Tuning a minibinder against ribosomal protein uS7

Target, small ribosomal subunit protein uS7: MARRRRAEVRQLQPDLVYGDVLVTAFINKIMRDGKKNLAARIFYDACKIIQEKTGQEPLKVFKQAVENVKPRMEVRSRRVGGANYQVPMEVSPRRQQSLALRWLVQAANQRPERRAAVRIAHELMDAAEGKGGAVKKKEDVERMAEANRAYAHYRW

Starting binder, 66 residues: SAEEEAVQAFYELFLERSKELEPTEEEKRKAVDIARYLYRKGVDLTRDIMKSVIQNFINDIKARRQ

Predicted starting complex, target first:
Amino acid sequence: MARRRRAEVRQLQPDLVYGDVLVTAFINKIMRDGKKNLAARIFYDACKIIQEKTGQEPLKVFKQAVENVKPRMEVRSRRVGGANYQVPMEVSPRRQQSLALRWLVQAANQRPERRAAVRIAHELMDAAEGKGGAVKKKEDVERMAEANRAYAHYRW
Amino acid sequence: SAEEEAVQAFYELFLERSKELEPTEEEKRKAVDIARYLYRKGVDLTRDIMKSVIQNFINDIKARRQ
């Protein structure tokens, strides 16, 4: 299948409230069915909840949460001699950010709170403190890479 | 003990995933050694981690038999 989009450059606009591209990237990860206005409202409502509950600047909590969820190592599959090995690899900064944002949304979606904004707020607050489902996912990914350290010589 | 329970869980999963390979007694002992080594290094042997490590070990067994 041809997926030729080589001339297209995808640049995200800063969000309207904080002027921050990372916020836009996170809103895009929240978004479903093209409903970006709803996803933005969910995020900004979550920021209000964070401010009310912690007294801290929501953007600071958000950025700390993202930083804490970034994995430095993961396993990737590599075919060696006809077999697929699980090889520990360093994660690029671009991929670290993408994974962290994805895991924060996924972990928030697994929470029991009824409102999406509350789920996002609580996950971000937990992640900023080094806990929560997204941090656990990051730790599991890094532990899997460590468990397979003997295969590091298959890195590419 | 917690160590022996973790090693046993790993070993049972290894046997399940290698059953058609018919692992030798030496290969079975090495599976136990791998699990114990990882446990003692502080690796939490969750089911997903065990599957990943066992896949690599099974691949090594197959490669040596060729």

The site combined a target strand, Ala83 to Gln86, with the target's C-terminal helical region from Arg143 onward. The binder lay against it mainly through helix 3. Below, residues numbered up to 66 are the binder's and all higher numbers are the target's. Every structure and affinity change here was computed, not measured.

The first mutant, K41Y/N56D/N59V, was expected to reduce affinity sharply. It removed a like-charge pairing between Lys41 in helix 2 and target Arg149, but also replaced two helix 3 amides. Asn56 had hydrogen-bonded to target Asn148 and the Gln86 backbone, and Asn59 to the Asn84 backbone. Disturbing those bonds plausibly outweighed any charge relief, though the mutant could not be placed reliably.

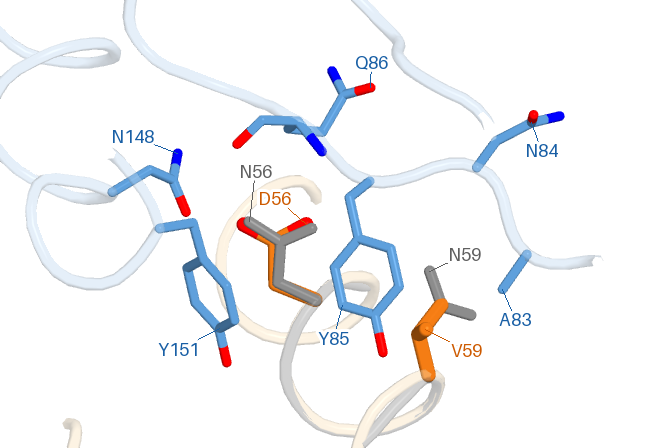
N56D and N59V overlaid on the earlier pose near target Asn84, Gln86 and Asn148, with old side chains gray, new ones orange and target residues blue. Throughout, dashed lines are the polar contacts of just the one model drawn; a bond that most other predictions lack is treated as absent in the text.

D44E/S52G/N56I, also made from the starting design, was predicted to reduce affinity. Loop residue Asp44 had only grazed target Arg143, whereas Ser52 and Asn56 both hydrogen-bonded to Asn148. The new geometry was uncertain, but neither glycine nor isoleucine can form a side-chain hydrogen bond.

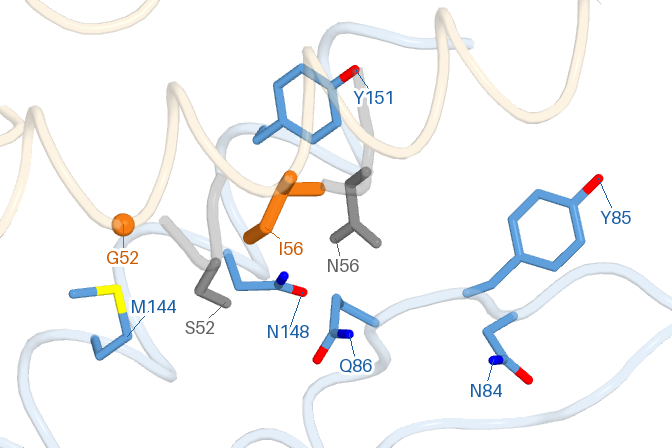
N56I and S52G with target Gln86, Met144 and Asn148.

With I49K/S52D/A63L, expected affinity fell. Ile49 had rested against target Arg143 and Met144, Ser52 against Met144, and Ala63 had just reached Tyr85. No dependable pose emerged, although placing charges beside a methionine seemed a likely cost.

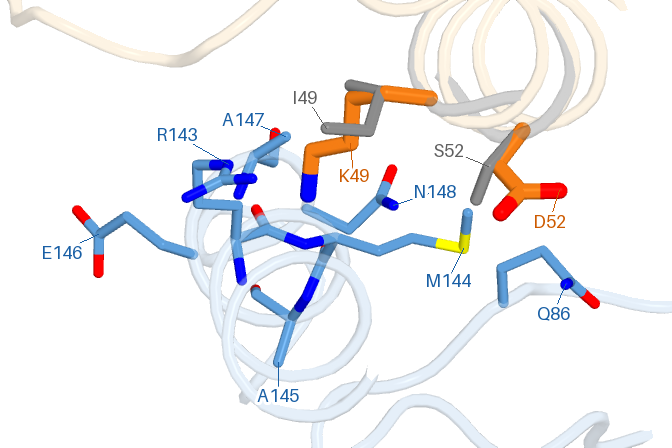
I49K and S52D overlaid on the earlier pose beside target Arg143, Met144 and Asn148.

K28R/Y39F/D48P was expected to enhance affinity and became the current lead. The contacts did not explain why: positions 28 and 39 in helix 2 made no lasting contact, and position 48 only brushed target Met144 before and after. Proline can suit the start of a helix, here helix 3, but no substitution was tested alone.

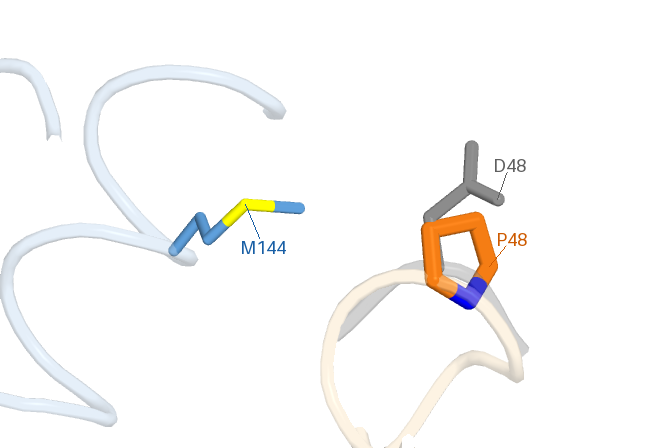
D48P beside target Met144.

Adding V53H/A63L to that lead greatly reduced predicted affinity and left the binding mode unresolved. Val53 had sat against target Ala147, while Ala63 was peripheral. A larger, polar histidine may not have fitted where the helices approached so closely.

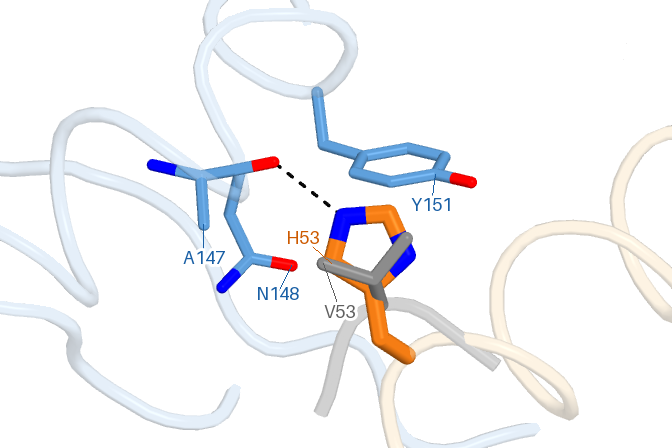
V53H with target Ala147, Asn148 and Tyr151.

Y37E/N56L/D60F was expected to reduce affinity steeply. Tyr37 in helix 2 had no persistent contact, but Asn56 bridged the target's strand and helix, and Asp60 in helix 3 hydrogen-bonded to Tyr85 and Tyr151. Hydrophobic replacements could not supply those side-chain bonds, which may be why no clear pose remained.

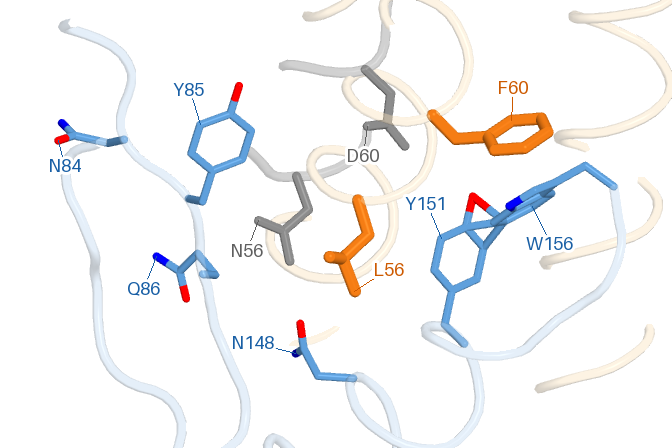
N56L and D60F among target Tyr85, Gln86, Asn148 and Tyr151.

For P48V/V53N/D60V, the prediction was a large loss of affinity. Besides removing the proline near target Met144, it made the Ala147 contact residue polar and took away the carboxylate that paired with Tyr85 and Tyr151. Any of these could have mattered, and the new contacts were undetermined.

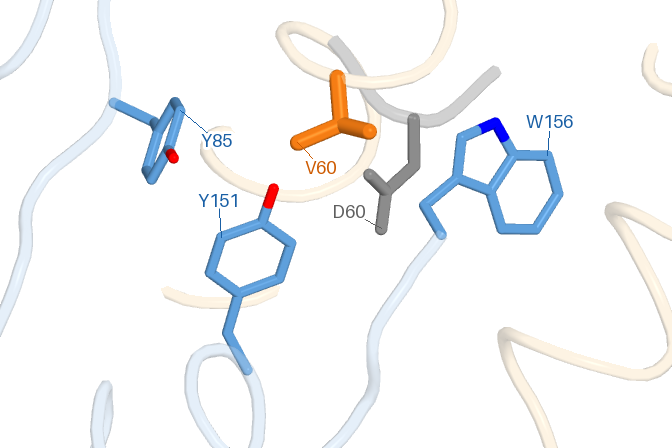
D60V with target Tyr85, Tyr151 and Trp156.

R29Q/K30R/N59A was expected to leave affinity about unchanged and was not kept. Neither helix 2 position held a stable contact before or after. Ala59 still touched target Tyr85 but lost the Ala83 contact and the Asn84 backbone bond, while binder Gln55 gained packing against Gln86. Asn59 therefore looked replaceable, perhaps because Gln55 compensated.

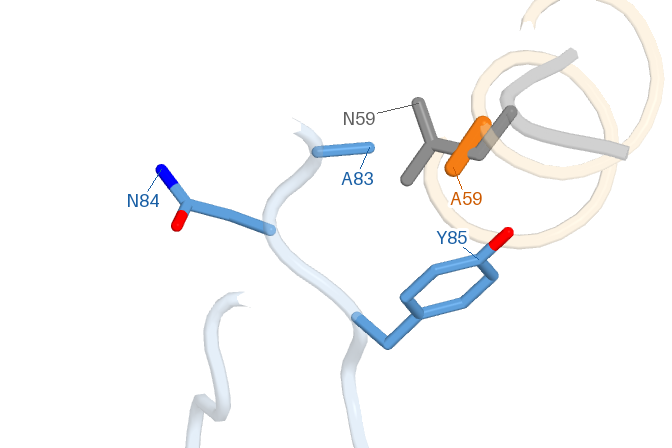
N59A beside target Ala83, Asn84 and Tyr85.

P48M/V53S/D60F reduced modelled affinity substantially, with no trustworthy placement. The proline near target Met144 was gone, serine offered Ala147 less hydrophobic surface, and phenylalanine could not replace Asp60's bonds to the tyrosine hydroxyls. Aromatic neighbours on a target do not necessarily call for an aromatic partner.

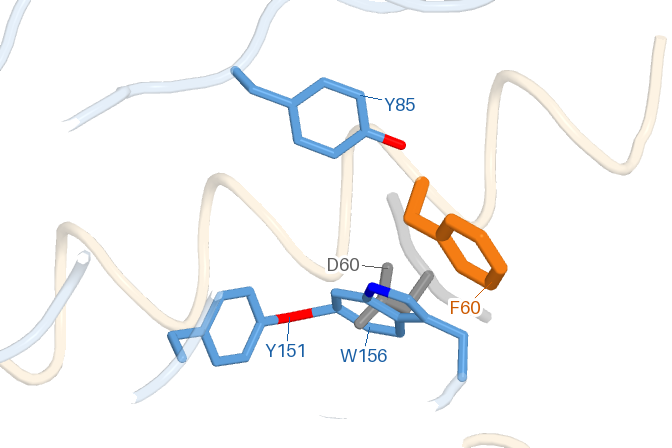
D60F with target Tyr85, Tyr151 and Trp156.

L38Q/S52Y/N56W was predicted to reduce affinity severely. Leu38 in helix 2 had contacted target Ala147, while Ser52 and Asn56 nestled by Gln86 and Asn148. The pose was uncertain, but bulky rings probably crowded a space suited to small polar groups.

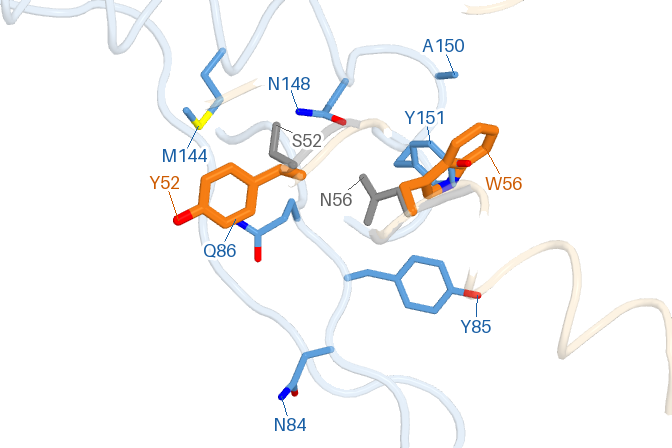
N56W and S52Y overlaid on the earlier pose near target Gln86, Met144, Asn148 and Tyr151.

K30R/V43A brought a large drop in expected affinity and no reliable complex. Lys30 had no regular partner, and loop residue Val43 only skimmed target Glu146 and Ala147, so contacts explained little. Because K30R had appeared in a neutral mutant, V43A was the likelier cause, possibly by loosening the binder's own packing.

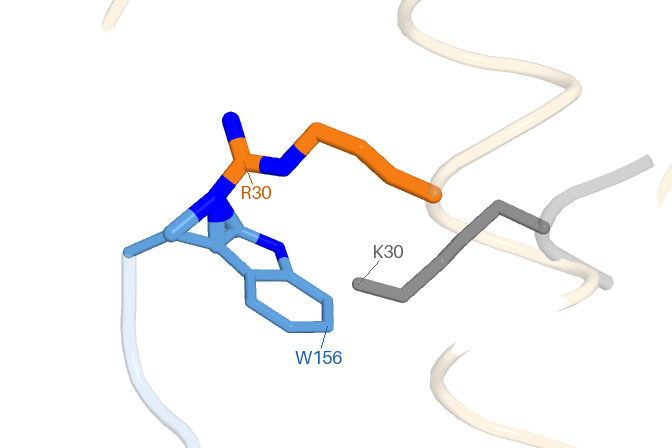
K30R with target Trp156.

L38W/Q55N/D60L was expected to reduce affinity greatly. It added bulk opposite target Ala147, shortened the helix 3 side chain that reached the Asn84 backbone, and removed Asp60's tyrosine-binding carboxylate. The model settled on no clear arrangement, and the three effects could not be separated.

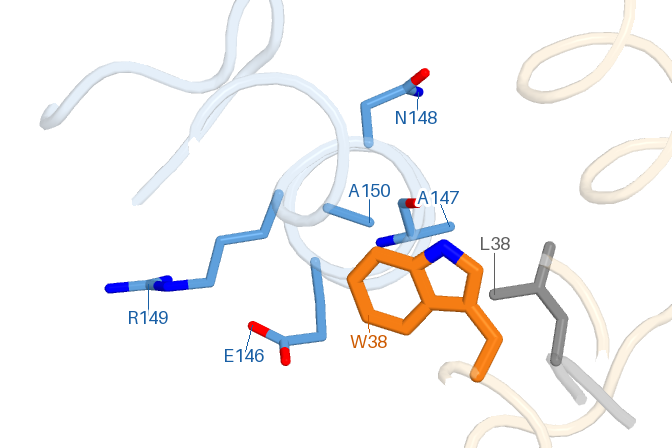
L38W near target Glu146, Ala147 and Ala150.

Under Y37Q/S52P/Q55L, predicted affinity fell far below the current lead's. Tyr37 had no consistent contact, but Ser52 and Gln55 had bonded to target Asn148 and the Asn84 backbone, respectively. Proline may also have distorted helix 3, as position 52 lay a turn further in than 48, though no dependable structure confirmed this.

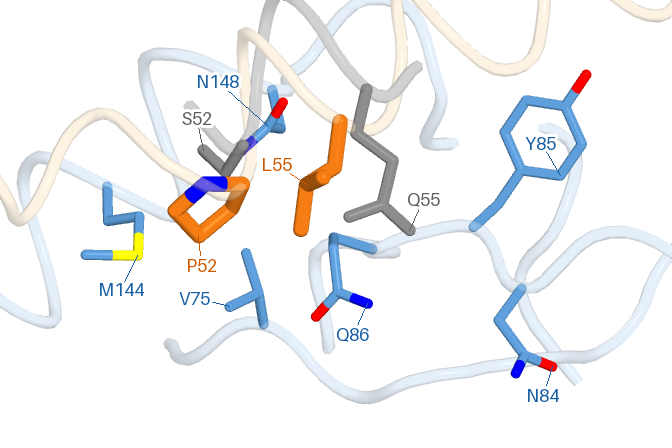
S52P and Q55L with target Asn84, Gln86, Met144 and Asn148.

V43F/I49W/V53Y was predicted to reduce affinity heavily. Three aliphatic residues facing the target helix around Met144 and Ala147 all became aromatic. Their new contacts were unresolved, but the added bulk plausibly held the helices apart.

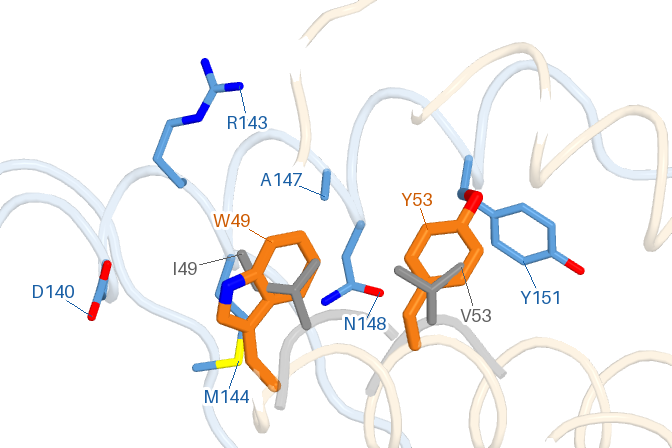
I49W and V53Y with target Arg143, Met144, Ala147 and Tyr151.

D44V/F57L was expected to enhance affinity greatly and became the current lead. Phe57 in helix 3 had hardly reached target Tyr151, whereas Leu57 packed against both Tyr151 and Trp156. Val44 gave up a marginal contact with Arg143. Helix 2 also engaged anew, with Lys30 meeting Trp156 and Ile34 meeting Tyr151 and Tyr154. In exchange, Leu38 left Ala147, and Tyr151 lost its backbone hydrogen bond with Asn56 and its packing with Asp60. The smaller leucine may have let the target's aromatic end settle against both helices, although D44V could have contributed.

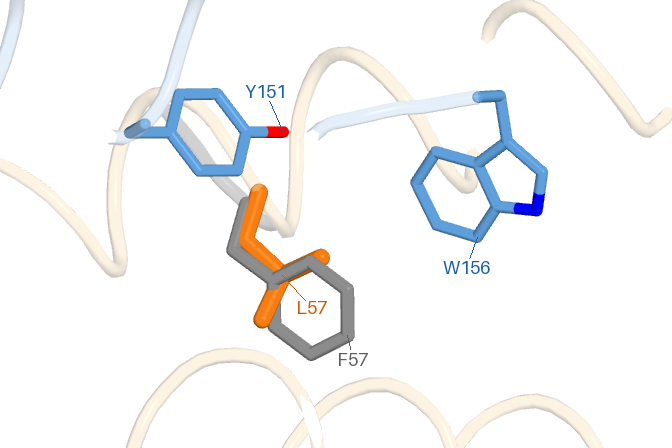
F57L with target Tyr151 and Trp156.

S52Y/N56L, made on this new lead, was expected to reduce affinity sharply. Tyr52 kept contact with target Met144 and hydrogen-bonded to Gln86 and Asn148. Leu56 stayed against Tyr151 but lost the asparagine's strand contacts and its bond to Asn148. Val43 and Val53 came off Ala147, and Val53 off Tyr151. New packing of Tyr37 with His153 and Asp60 with Tyr151 apparently did not make up for a looser centre.

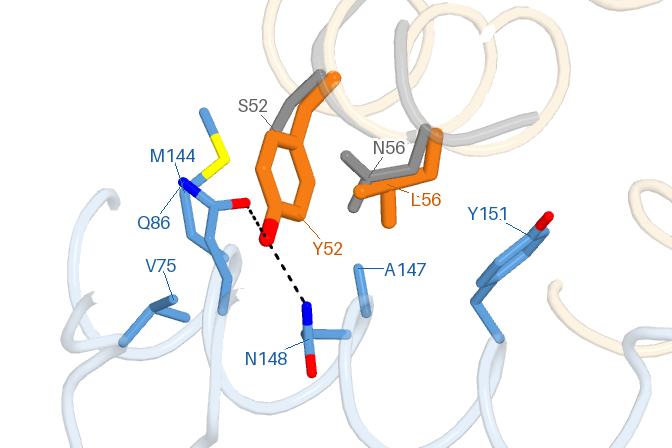
S52Y and N56L, with the old binder overlaid on the new pose, near target Gln86, Met144, Asn148 and Tyr151.

The best design overall carried K28R/Y39F/D44V/D48P/F57L. Its interface was modelled with confidence, and its expected affinity was far above that of the starting design.

Final binder: SAEEEAVQAFYELFLERSKELEPTEEERRKAVDIARYLFRKGVVLTRPIMKSVIQNLINDIKARRQ

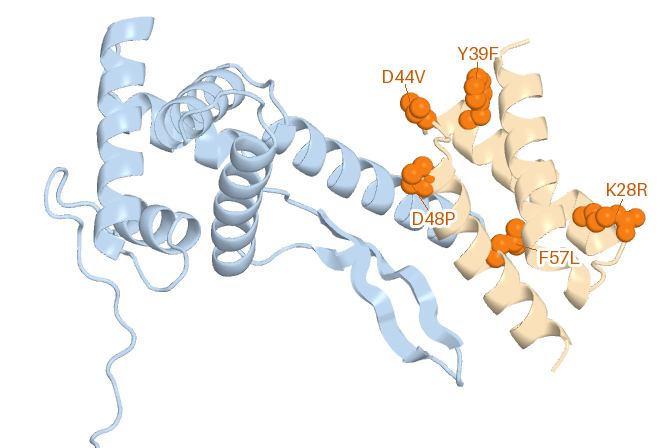
The final complex, with the target pale blue, the binder pale orange and side chains that differ from the start as orange spheres.

The predictions favored a compact polar centre on binder helix 3: Ser52 and Asn56 bonding to target Asn148, Asn56 also reaching the Gln86 backbone, and Asp60 bonding to Tyr85 and Tyr151 while forming a salt bridge with Arg155. Gln55 and Asn59 added bonds to the Asn84 backbone, though Asn59 appeared dispensable.

Around that centre they favored moderately sized aliphatic side chains, with Ile49 on target Met144, Val43 and Val53 on Ala147, and Leu57 on Tyr151 and Trp156. Binder Ile34 and Tyr37 covered target Tyr154, while Lys30, Ile61 and Arg64 surrounded Trp156. They disfavored mutants that replaced Ser52 or Asn56, made position 60 hydrophobic, shrank Val43, or put polar or bulky groups at 38, 49 or 53. Since those substitutions always came in combination, each position's preference remained an inference.